Mutating a minibinder against an exonuclease domain, one interface position at a time

The surface covered here offers three kinds of ground: greasy patches, a loop with exposed backbone, and a helix face rich in positive charge. It belongs to an exonuclease domain-containing protein from unclassified Pelagibacterium; exonucleases trim nucleic acids from their ends. The binder was an 83-residue minibinder, and each mutant was compared with the best design so far. The structures and every change in binding were computed, not measured.

Target sequence: MVLAAPPALRGIERVIVLDTETTGLQSYDKIITLAALCIEGNSLIQRSLYLCFDPRKDSHPQAEAVHGWDNWTTRFQDLFADHADDIHEWMQWGDKLVMHNAQYDMHYLQREMRKSERQPLAHPTFCTMERARGIWRGQKAGLDDCIARIGGKRRAGRHNALEDAFYTASLYLHFNGRHLSVPHVDKWPMPRNYKEPTPRHFRDTPPRSGGRRCFRRGLTGRRALDSSR
Starting design: MSSAFGMDIEDTFDIDGYKLLIFTTSSGKKEVSIFGDDEDEDEDLAELFKQKLKSRKISLNDREKLEELFKEVIKEYREKKKQ

Modelled complex:
Amino acid sequence: MVLAAPPALRGIERVIVLDTETTGLQSYDKIITLAALCIEGNSLIQRSLYLCFDPRKDSHPQAEAVHGWDNWTTRFQDLFADHADDIHEWMQWGDKLVMHNAQYDMHYLQREMRKSERQPLAHPTFCTMERARGIWRGQKAGLDDCIARIGGKRRAGRHNALEDAFYTASLYLHFNGRHLSVPHVDKWPMPRNYKEPTPRHFRDTPPRSGGRRCFRRGLTGRRALDSSR
Amino acid sequence: MSSAFGMDIEDTFDIDGYKLLIFTTSSGKKEVSIFGDDEDEDEDLAELFKQKLKSRKISLNDREKLEELFKEVIKEYREKKKQ
Repeated sequence: MVLAAPPALRGIERVIVLDTETTGLQSYDKIITLAALCIEGNSLIQRSLYLCFDPRKDSHPQAEAVHGWDNWTTRFQDLFADHADDIHEWMQWGDKLVMHNAQYDMHYLQREMRKSERQPLAHPTFCTMERARGIWRGQKAGLDDCIARIGGKRRAGRHNALEDAFYTASLYLHFNGRHLSVPHVDKWPMPRNYKEPTPRHFRDTPPRSGGRRCFRRGLTGRRALDSSR
Repeated sequence: MSSAFGMDIEDTFDIDGYKLLIFTTSSGKKEVSIFGDDEDEDEDLAELFKQKLKSRKISLNDREKLEELFKEVIKEYREKKKQ
């Protein structure tokens, strides 16, 4: 197998900017979506990832209000484990991972990799929030605050992980002396692996987390949830 | 997560491999999260910490009481784990 050339041989750094949506703010919460954008030589390139998952638990109501993924819809999605190998391989293109609050996103990602029996992501990380705190001492370092400070404006209303990955990339590139205008998009695309849920009747309750996905597969066996591969 | 609930980390306490995070959500409410090495352990610690916060009416603005409580919770959890 031919391995990708190391950064020194390429002469161009490959950066993956990523963001997640989770079921809540606690360390034991789970990933619902993962979005990633690629930067090569300080330019955003057309290589991206946007996936959604069944976290196998309900979202905290405040988290649901932010991310918009109701518990009914999430139960129809693939498990993270169904995509863990593909995600791990996809990430190997990059020399480092960039996140706004990197400790947070890496916590959830590494836990999911471990649970899927994959090696951890070994990339160096760069936290735009930590960088912002170093430059703008004593000031708030939330993504909205940072984007406003560099002359941008995050769209009002609900944001998804893909949109926020663009804002994080914009902030990262600003730290490198570059400008990136985040696209004004009326309707962001759905994740690549999105599965339309069965229409919900008013008496239906969401499927229960844990092995309850098996009742959806009925008699097909355990791999039915990742059949889209 | 860079959205509403991961807004600003106001305080951290690092004790014995556990990290207690205090942050402000987009609504302006302070929240707490415990990050350790193990998901189930983190959840047990968080549940115990929250129960004691409520029962003792400790403010999330009171750094000294929060740190003392967090130390107590870790010690109590470890004693239970030994049994």

On the target, the loop from Leu25 to Lys30 ran beside helical residues Tyr104, His107, Arg111 and Lys115. The binder's third strand lay along that loop, with backbone hydrogen bonds from Val32 to the target's Gln26 and from Ile34 to its Ser27. Next to it, the binder's Phe35 covered Ser27, Tyr104 and His107. In the binder's first helix, Glu39 formed salt bridges with Lys30 and Lys115, and Asp42 formed one with Arg111. Further away, the binder's Asp8 paired with the target's Arg133, while its N-terminal loop reached Asp19, Val66 and Tyr104.

1. The first mutation was glutamic acid 31 to glutamine, in strand 3, and its predicted effect was close to neutral, so the best design so far stayed as it was. Glu31 had no lasting contact with the target, and Gln31 only brushed Leu25 and Gln62. The likely reason is simple: neither side chain did much at the interface, so trading a charge for a neutral polar group cost little.

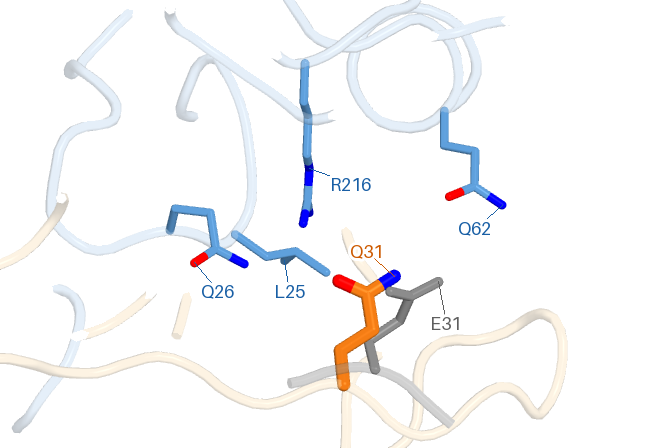
Close-up of glutamic acid 31 to glutamine, with the old side chain gray, the new one orange, and the target's Leu25, Gln26, Gln62 and Arg216 blue. Each close-up shows one of several predicted models, with close polar atoms joined by dashes; a bond that most other predictions lack is treated as absent in the text.

2. The mutation alanine 46 to tyrosine, in helix 1, gave a mutant that was far more likely to bind, by the model, and it became the best design so far. Ala46 had only grazed the target's Gln26 and Tyr28, whereas Tyr46 packed firmly against both. A large aromatic side chain probably suited this spot because it could cover surface that alanine was too small to reach. Elsewhere, the binder's Ala4 gained a backbone hydrogen bond to Asp164, while Ser33 lost its hydrogen bond to the backbone of Ser27.

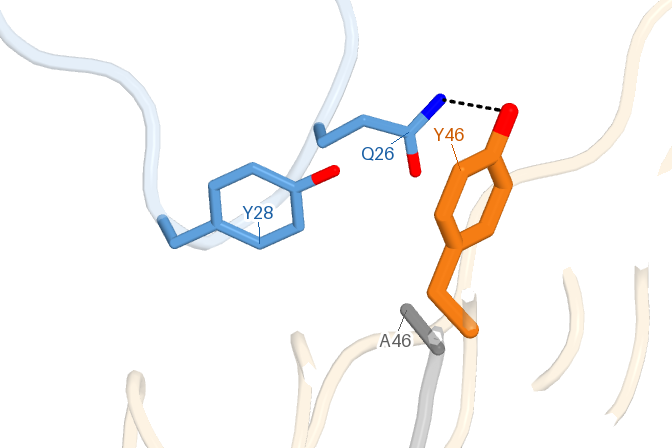
Close-up of alanine 46 to tyrosine, with the target's Gln26 and Tyr28.

3. Next came glutamic acid 43 to leucine, also in helix 1, and this mutant was predicted to destabilize the complex strongly. It was not kept. Both Glu43 and Leu43 packed against the target's Tyr28, so that contact does not explain the drop. One possible reason is the lost negative charge, since this helix faced a basic part of the target. The N-terminal loop also shifted: Met1 lost its contact with Leu25, and Ser3 lost its hydrogen bond to Asp19.

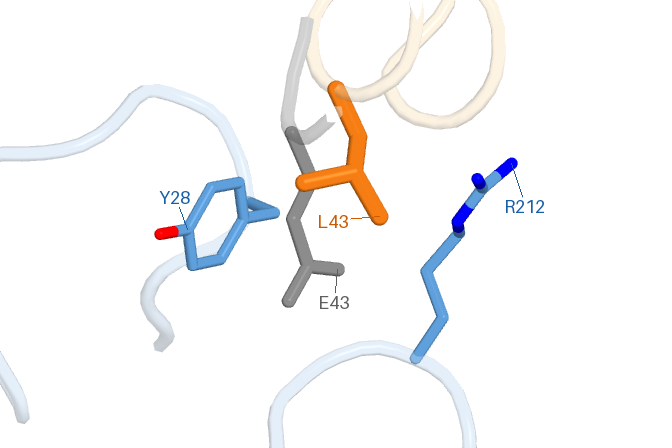
Close-up of glutamic acid 43 to leucine, with the target's Tyr28 and Arg212.

4. Methionine 1 to histidine, at the start of the N-terminal loop, was less likely to bind, by the model, and the best design so far was retained. Met1 had packed against the target's Leu25 and Tyr104; His1 kept only Tyr104. Histidine is more polar than methionine, which probably made it a poorer partner for Leu25. Nearby, the binder's Phe5 lost its contact with Val66, and Ala4 lost its backbone hydrogen bond to Asp164.

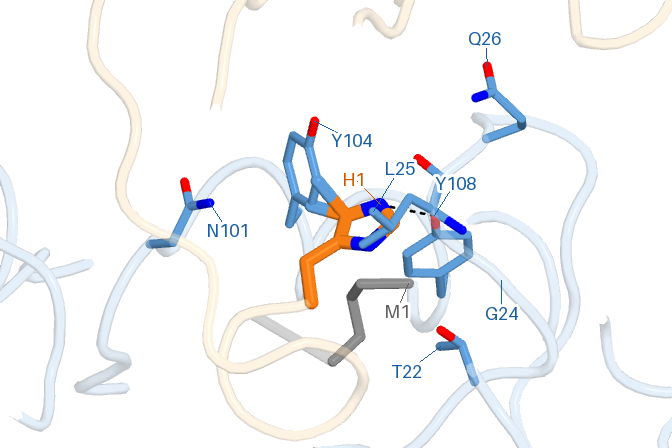
Close-up of methionine 1 to histidine, with the target's Thr22, Gly24, Leu25, Gln26, Asn101, Tyr104 and Tyr108.

5. For aspartic acid 8 to asparagine, in strand 1, the predicted effect was negative, and the mutation was dropped. Asp8 had formed a salt bridge with the target's Arg133, packed on Lys140 and Ala141, and hydrogen-bonded through its side chain to the backbone of Ala141. Asn8 did no more than graze Arg133. The loss of negative charge is the likely cause. It also removed an unfavorable closeness to the target's Asp145, but that relief evidently did not make up for the lost contacts.

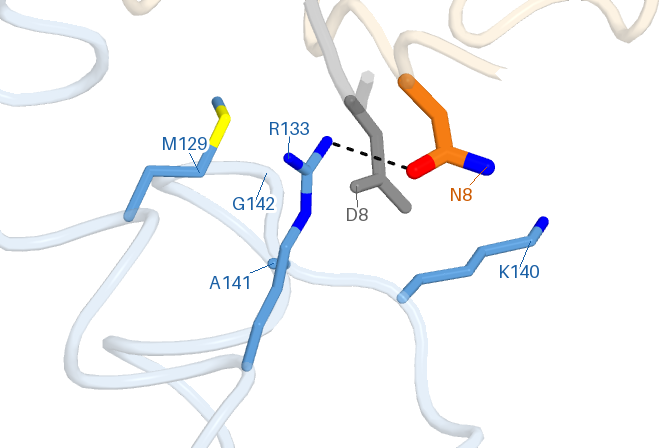
Close-up of aspartic acid 8 to asparagine, with the target's Met129, Arg133, Lys140, Ala141 and Gly142.

6. Serine 26 to leucine, in a binder loop, was predicted to destabilize the complex, though not drastically, and it was not carried forward. Ser26 had no settled contact with the target, and Leu26 came only lightly against Asp144. A greasy side chain beside an acidic one is a poor match, which may be part of the reason. Phe5 gained a contact with Gln62, while Ala4 lost its backbone hydrogen bond to Asp164.

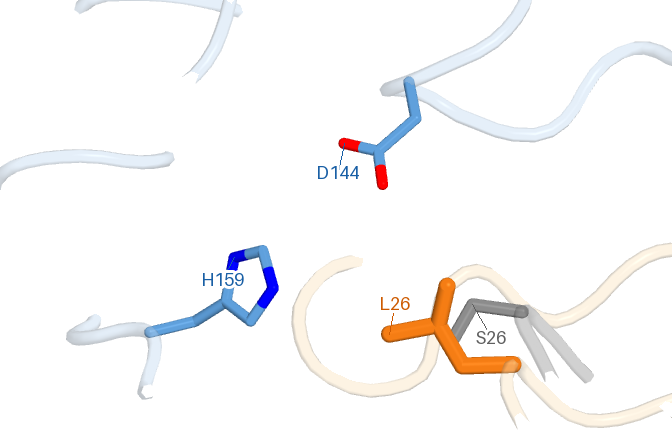
Close-up of serine 26 to leucine, with the target's Asp144 and His159.

7. This mutant combined two mutations, threonine 25 to valine in strand 2 and glutamic acid 43 to aspartic acid in helix 1, and together they were much less likely to bind, by the model. Neither was kept. Before the change, Thr25 had grazed the target's Leu25, and Glu43 had packed on Tyr28. The model could not place the mutant reliably on the target, so there were no new contacts to read. The pair cannot be separated here, and the blame cannot be assigned to either mutation.

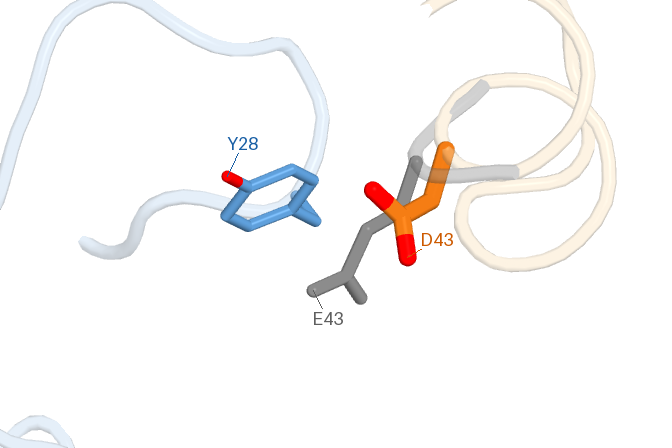
Close-up of glutamic acid 43 to aspartic acid, with the target's Tyr28.

8. Phenylalanine 35 to threonine, at the end of strand 3, had a strongly negative predicted effect, and the best design so far stood. Phe35 had covered the target's Ser27, Tyr104 and His107. With Thr35, the model no longer settled on a trustworthy binding position. Threonine is much smaller and has no aromatic ring, so it probably could not fill the space that phenylalanine had occupied.

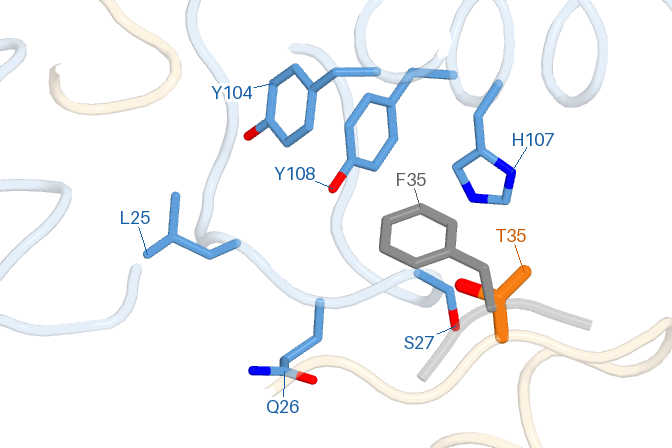
Close-up of phenylalanine 35 to threonine, with the target's Leu25, Gln26, Ser27, Tyr104, His107 and Tyr108.

9. Glutamic acid 39 to lysine, in helix 1, was predicted to destabilize the complex severely, and it was rejected. Glu39 had packed on the target's Tyr28 and formed salt bridges with Lys30, Arg111 and Lys115. Lys39 would have put a positive charge among those three positive residues, and repulsion is the likely explanation. Here too, the mutant had no dependable predicted placement, so its actual contacts remain unknown.

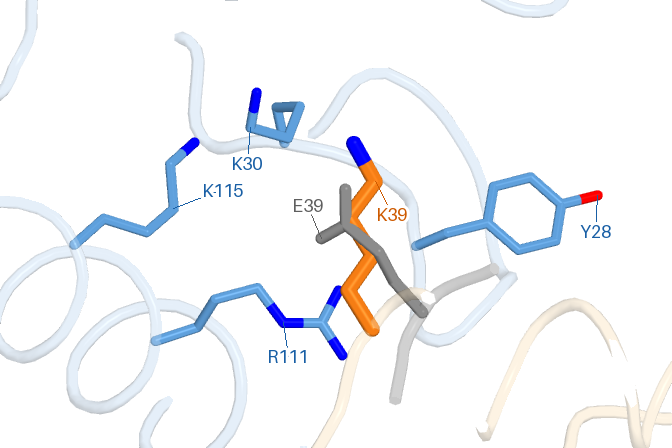
Close-up of glutamic acid 39 to lysine, with the target's Tyr28, Lys30, Arg111 and Lys115.

10. Serine 33 to threonine, in strand 3, was more likely to bind, by the model, and this mutant became the best design so far. Ser33 had hydrogen-bonded to Gln26 and to the backbone of Leu25. Thr33 bonded to Gln26 and Ser27, including the backbone of Ser27, and also packed on Gln26. Threonine keeps the hydroxyl and adds a methyl group, which probably helped it do both jobs. The gain came even though Ala4 lost its backbone hydrogen bond to Asp164, so that bond does not look decisive.

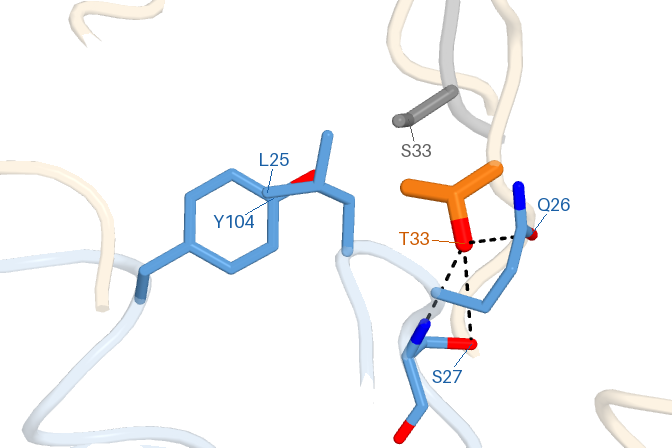
Close-up of serine 33 to threonine, with the target's Leu25, Gln26, Ser27 and Tyr104.

11. Glutamic acid 43 to arginine revisited helix 1, and the mutant was far less likely to bind, by the model; it was set aside. Arg43 still packed on the target's Tyr28, just as Glu43 had. The charge had been reversed near a basic region, which may explain the drop and would agree with the leucine result. Other changes were mixed: Ile9 gained a backbone hydrogen bond to Arg133, but Thr33 lost its hydrogen bond to Ser27.

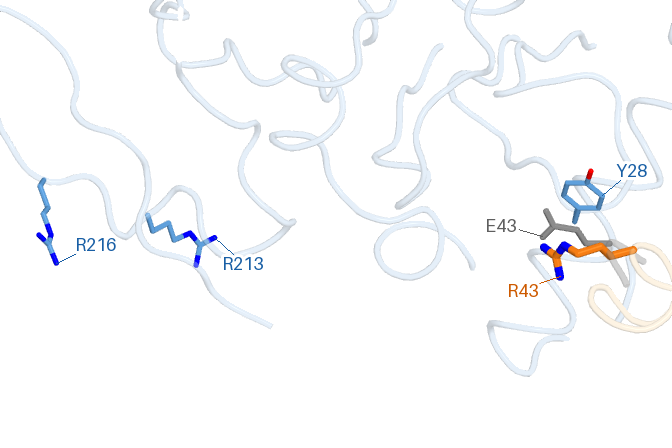
Close-up of glutamic acid 43 to arginine, with the target's Tyr28, Arg213 and Arg216.

12. Lysine 19 to arginine, in strand 2, left predicted binding essentially unchanged, and the best design so far was not replaced. Lys19 had barely reached the target's Gln103, while Arg19 formed a hydrogen bond with it. Both side chains are long and positively charged, so the swap was a mild one. The extra hydrogen bond brought no visible predicted benefit.

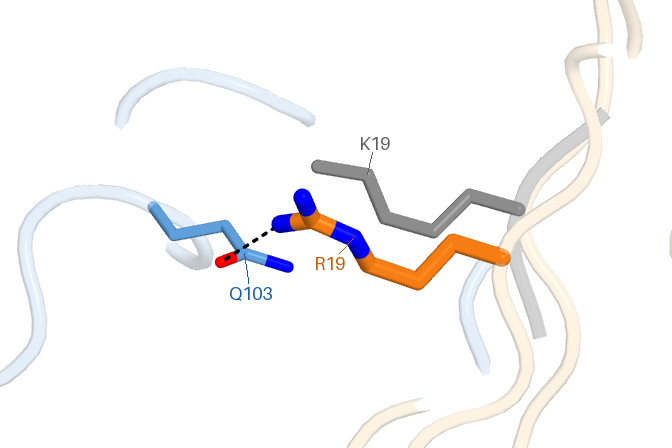
Close-up of lysine 19 to arginine, with the target's Gln103.

13. Two mutations were made together, threonine 25 to leucine in strand 2 and aspartic acid 42 to glutamic acid in helix 1, and the pair was predicted to stabilize the complex. This mutant became the best design so far. The binder's Leu25 packed against the target's own Leu25, which Thr25 had only grazed. Glu42 kept Asp42's hydrogen bond to Ser27 and salt bridge with Arg111, and added a hydrogen bond to the backbone of Tyr28. Greasy contact and a longer acidic side chain may both have helped, but neither mutation was tested alone.

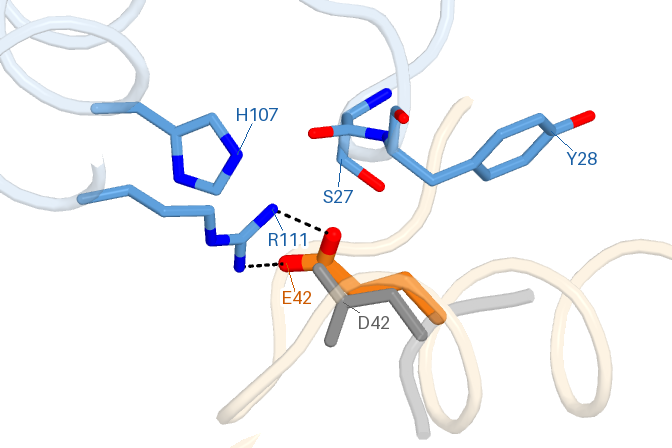
Close-up of aspartic acid 42 to glutamic acid, with the target's Ser27, Tyr28, His107 and Arg111.

14. Phenylalanine 35 to histidine was predicted to weaken binding, and the mutation was not retained. His35 still packed on the target's Ser27 and His107 but lost Tyr104. Histidine is aromatic, yet smaller and more polar than phenylalanine, which probably made it a weaker match for this patch. New contacts from Ser2 to His100 and Asn101 did not rescue the mutant.

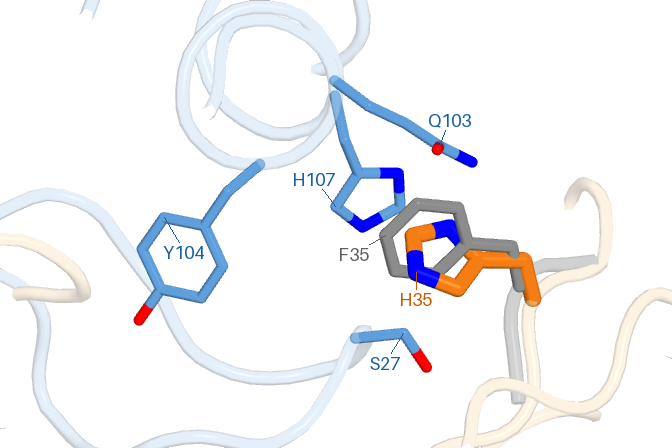
Close-up of phenylalanine 35 to histidine, with the target's Ser27, Gln103, Tyr104 and His107.

15. Alanine 4 to serine, in the N-terminal loop, had almost no predicted effect, and the best design so far remained in place. Ala4 had lightly touched Glu21, Val66, Arg154, His159 and Asp164 on the target. Ser4 formed hydrogen bonds with Glu21 and Asp164. The contacts alone would have suggested a gain, and they do not show why none appeared.

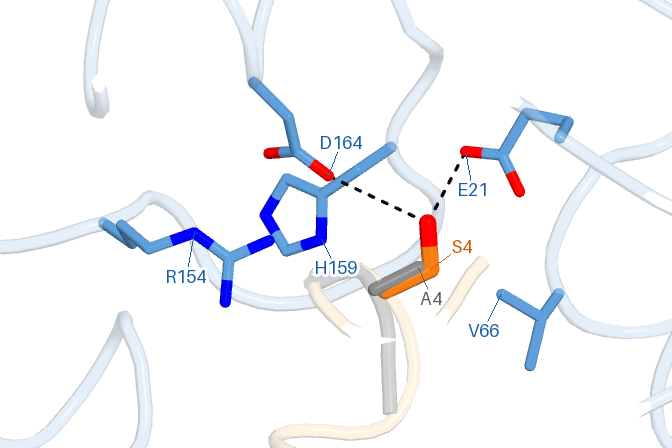
Close-up of alanine 4 to serine, with the target's Glu21, Val66, Arg154, His159 and Asp164.

16. Aspartic acid 38 to glutamine, in the loop just before helix 1, was predicted to destabilize the complex strongly, and it was not adopted. Asp38 had only skimmed the target's Arg111, and Gln38 touched Arg111 and Arg114 just as lightly. These contacts do not account for such a large drop. Losing a negative charge close to two arginines is a possible reason, but no more than that.

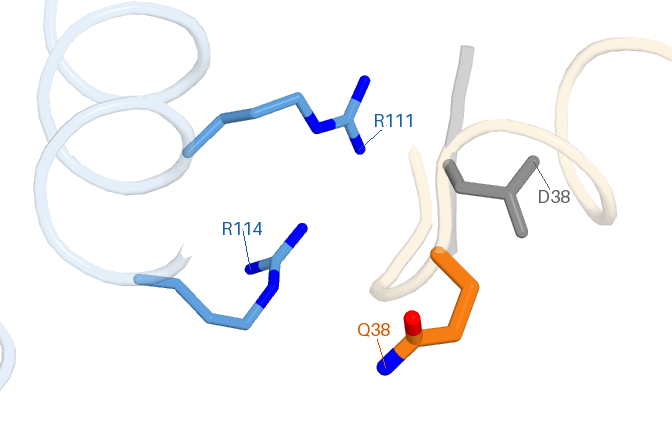
Close-up of aspartic acid 38 to glutamine, with the target's Arg111 and Arg114.

The overall best was therefore the mutant from paragraph 13. It carried four mutations: threonine 25 to leucine, serine 33 to threonine, aspartic acid 42 to glutamic acid and alanine 46 to tyrosine. By the model, it was far more likely to bind than the starting design.

Final design: MSSAFGMDIEDTFDIDGYKLLIFTLSSGKKEVTIFGDDEDEEEDLYELFKQKLKSRKISLNDREKLEELFKEVIKEYREKKKQ

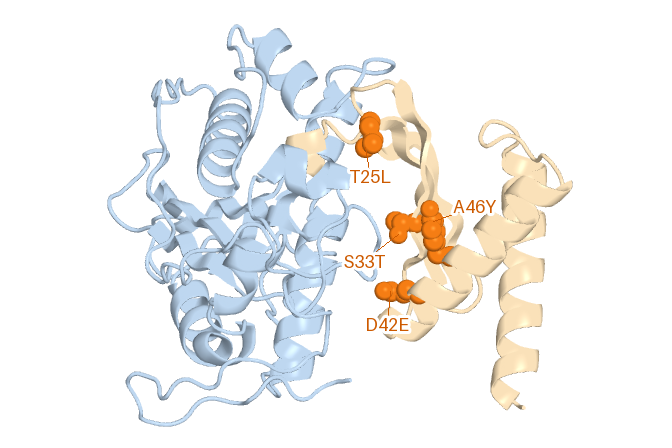
The whole final complex, with the target pale blue, the binder pale orange, and the side chains that differ from the start shown as orange spheres.

What does this target want from a binder? The predictions favor a large aromatic side chain in two places. Position 35 wants phenylalanine over Ser27, Tyr104 and His107; histidine was a poorer substitute and threonine much poorer. Position 46 wants tyrosine against Gln26 and Tyr28, rather than alanine.

The basic face around Lys30, Arg111 and Lys115 calls for acidic side chains. Glutamic acid is favored at position 39, where lysine fared very badly, and also at position 43, where leucine and arginine both failed although they kept the contact with Tyr28. Aspartic acid is favored over glutamine at position 38, for reasons the contacts leave unclear. At position 42, glutamic acid looks suitable, but its benefit was never separated from that of leucine 25. Far from this face, aspartic acid 8 is favored for its pairing with Arg133.

Along the target's loop, threonine 33 is preferred to serine, since it combines hydrogen bonding with packing. Methionine is preferred to histidine at position 1, near Leu25. Leucine at position 25 is promising but unproven on its own, and the valine tested there came with a second mutation.

The predictions advise against removing or reversing negative charge opposite the target's basic residues, shrinking the aromatic at position 35, and placing leucine at position 26. Positions 4, 19 and 31 tolerated the mild changes tried. Positions 4 and 19 also carry a useful warning: an added hydrogen bond does not guarantee better predicted binding.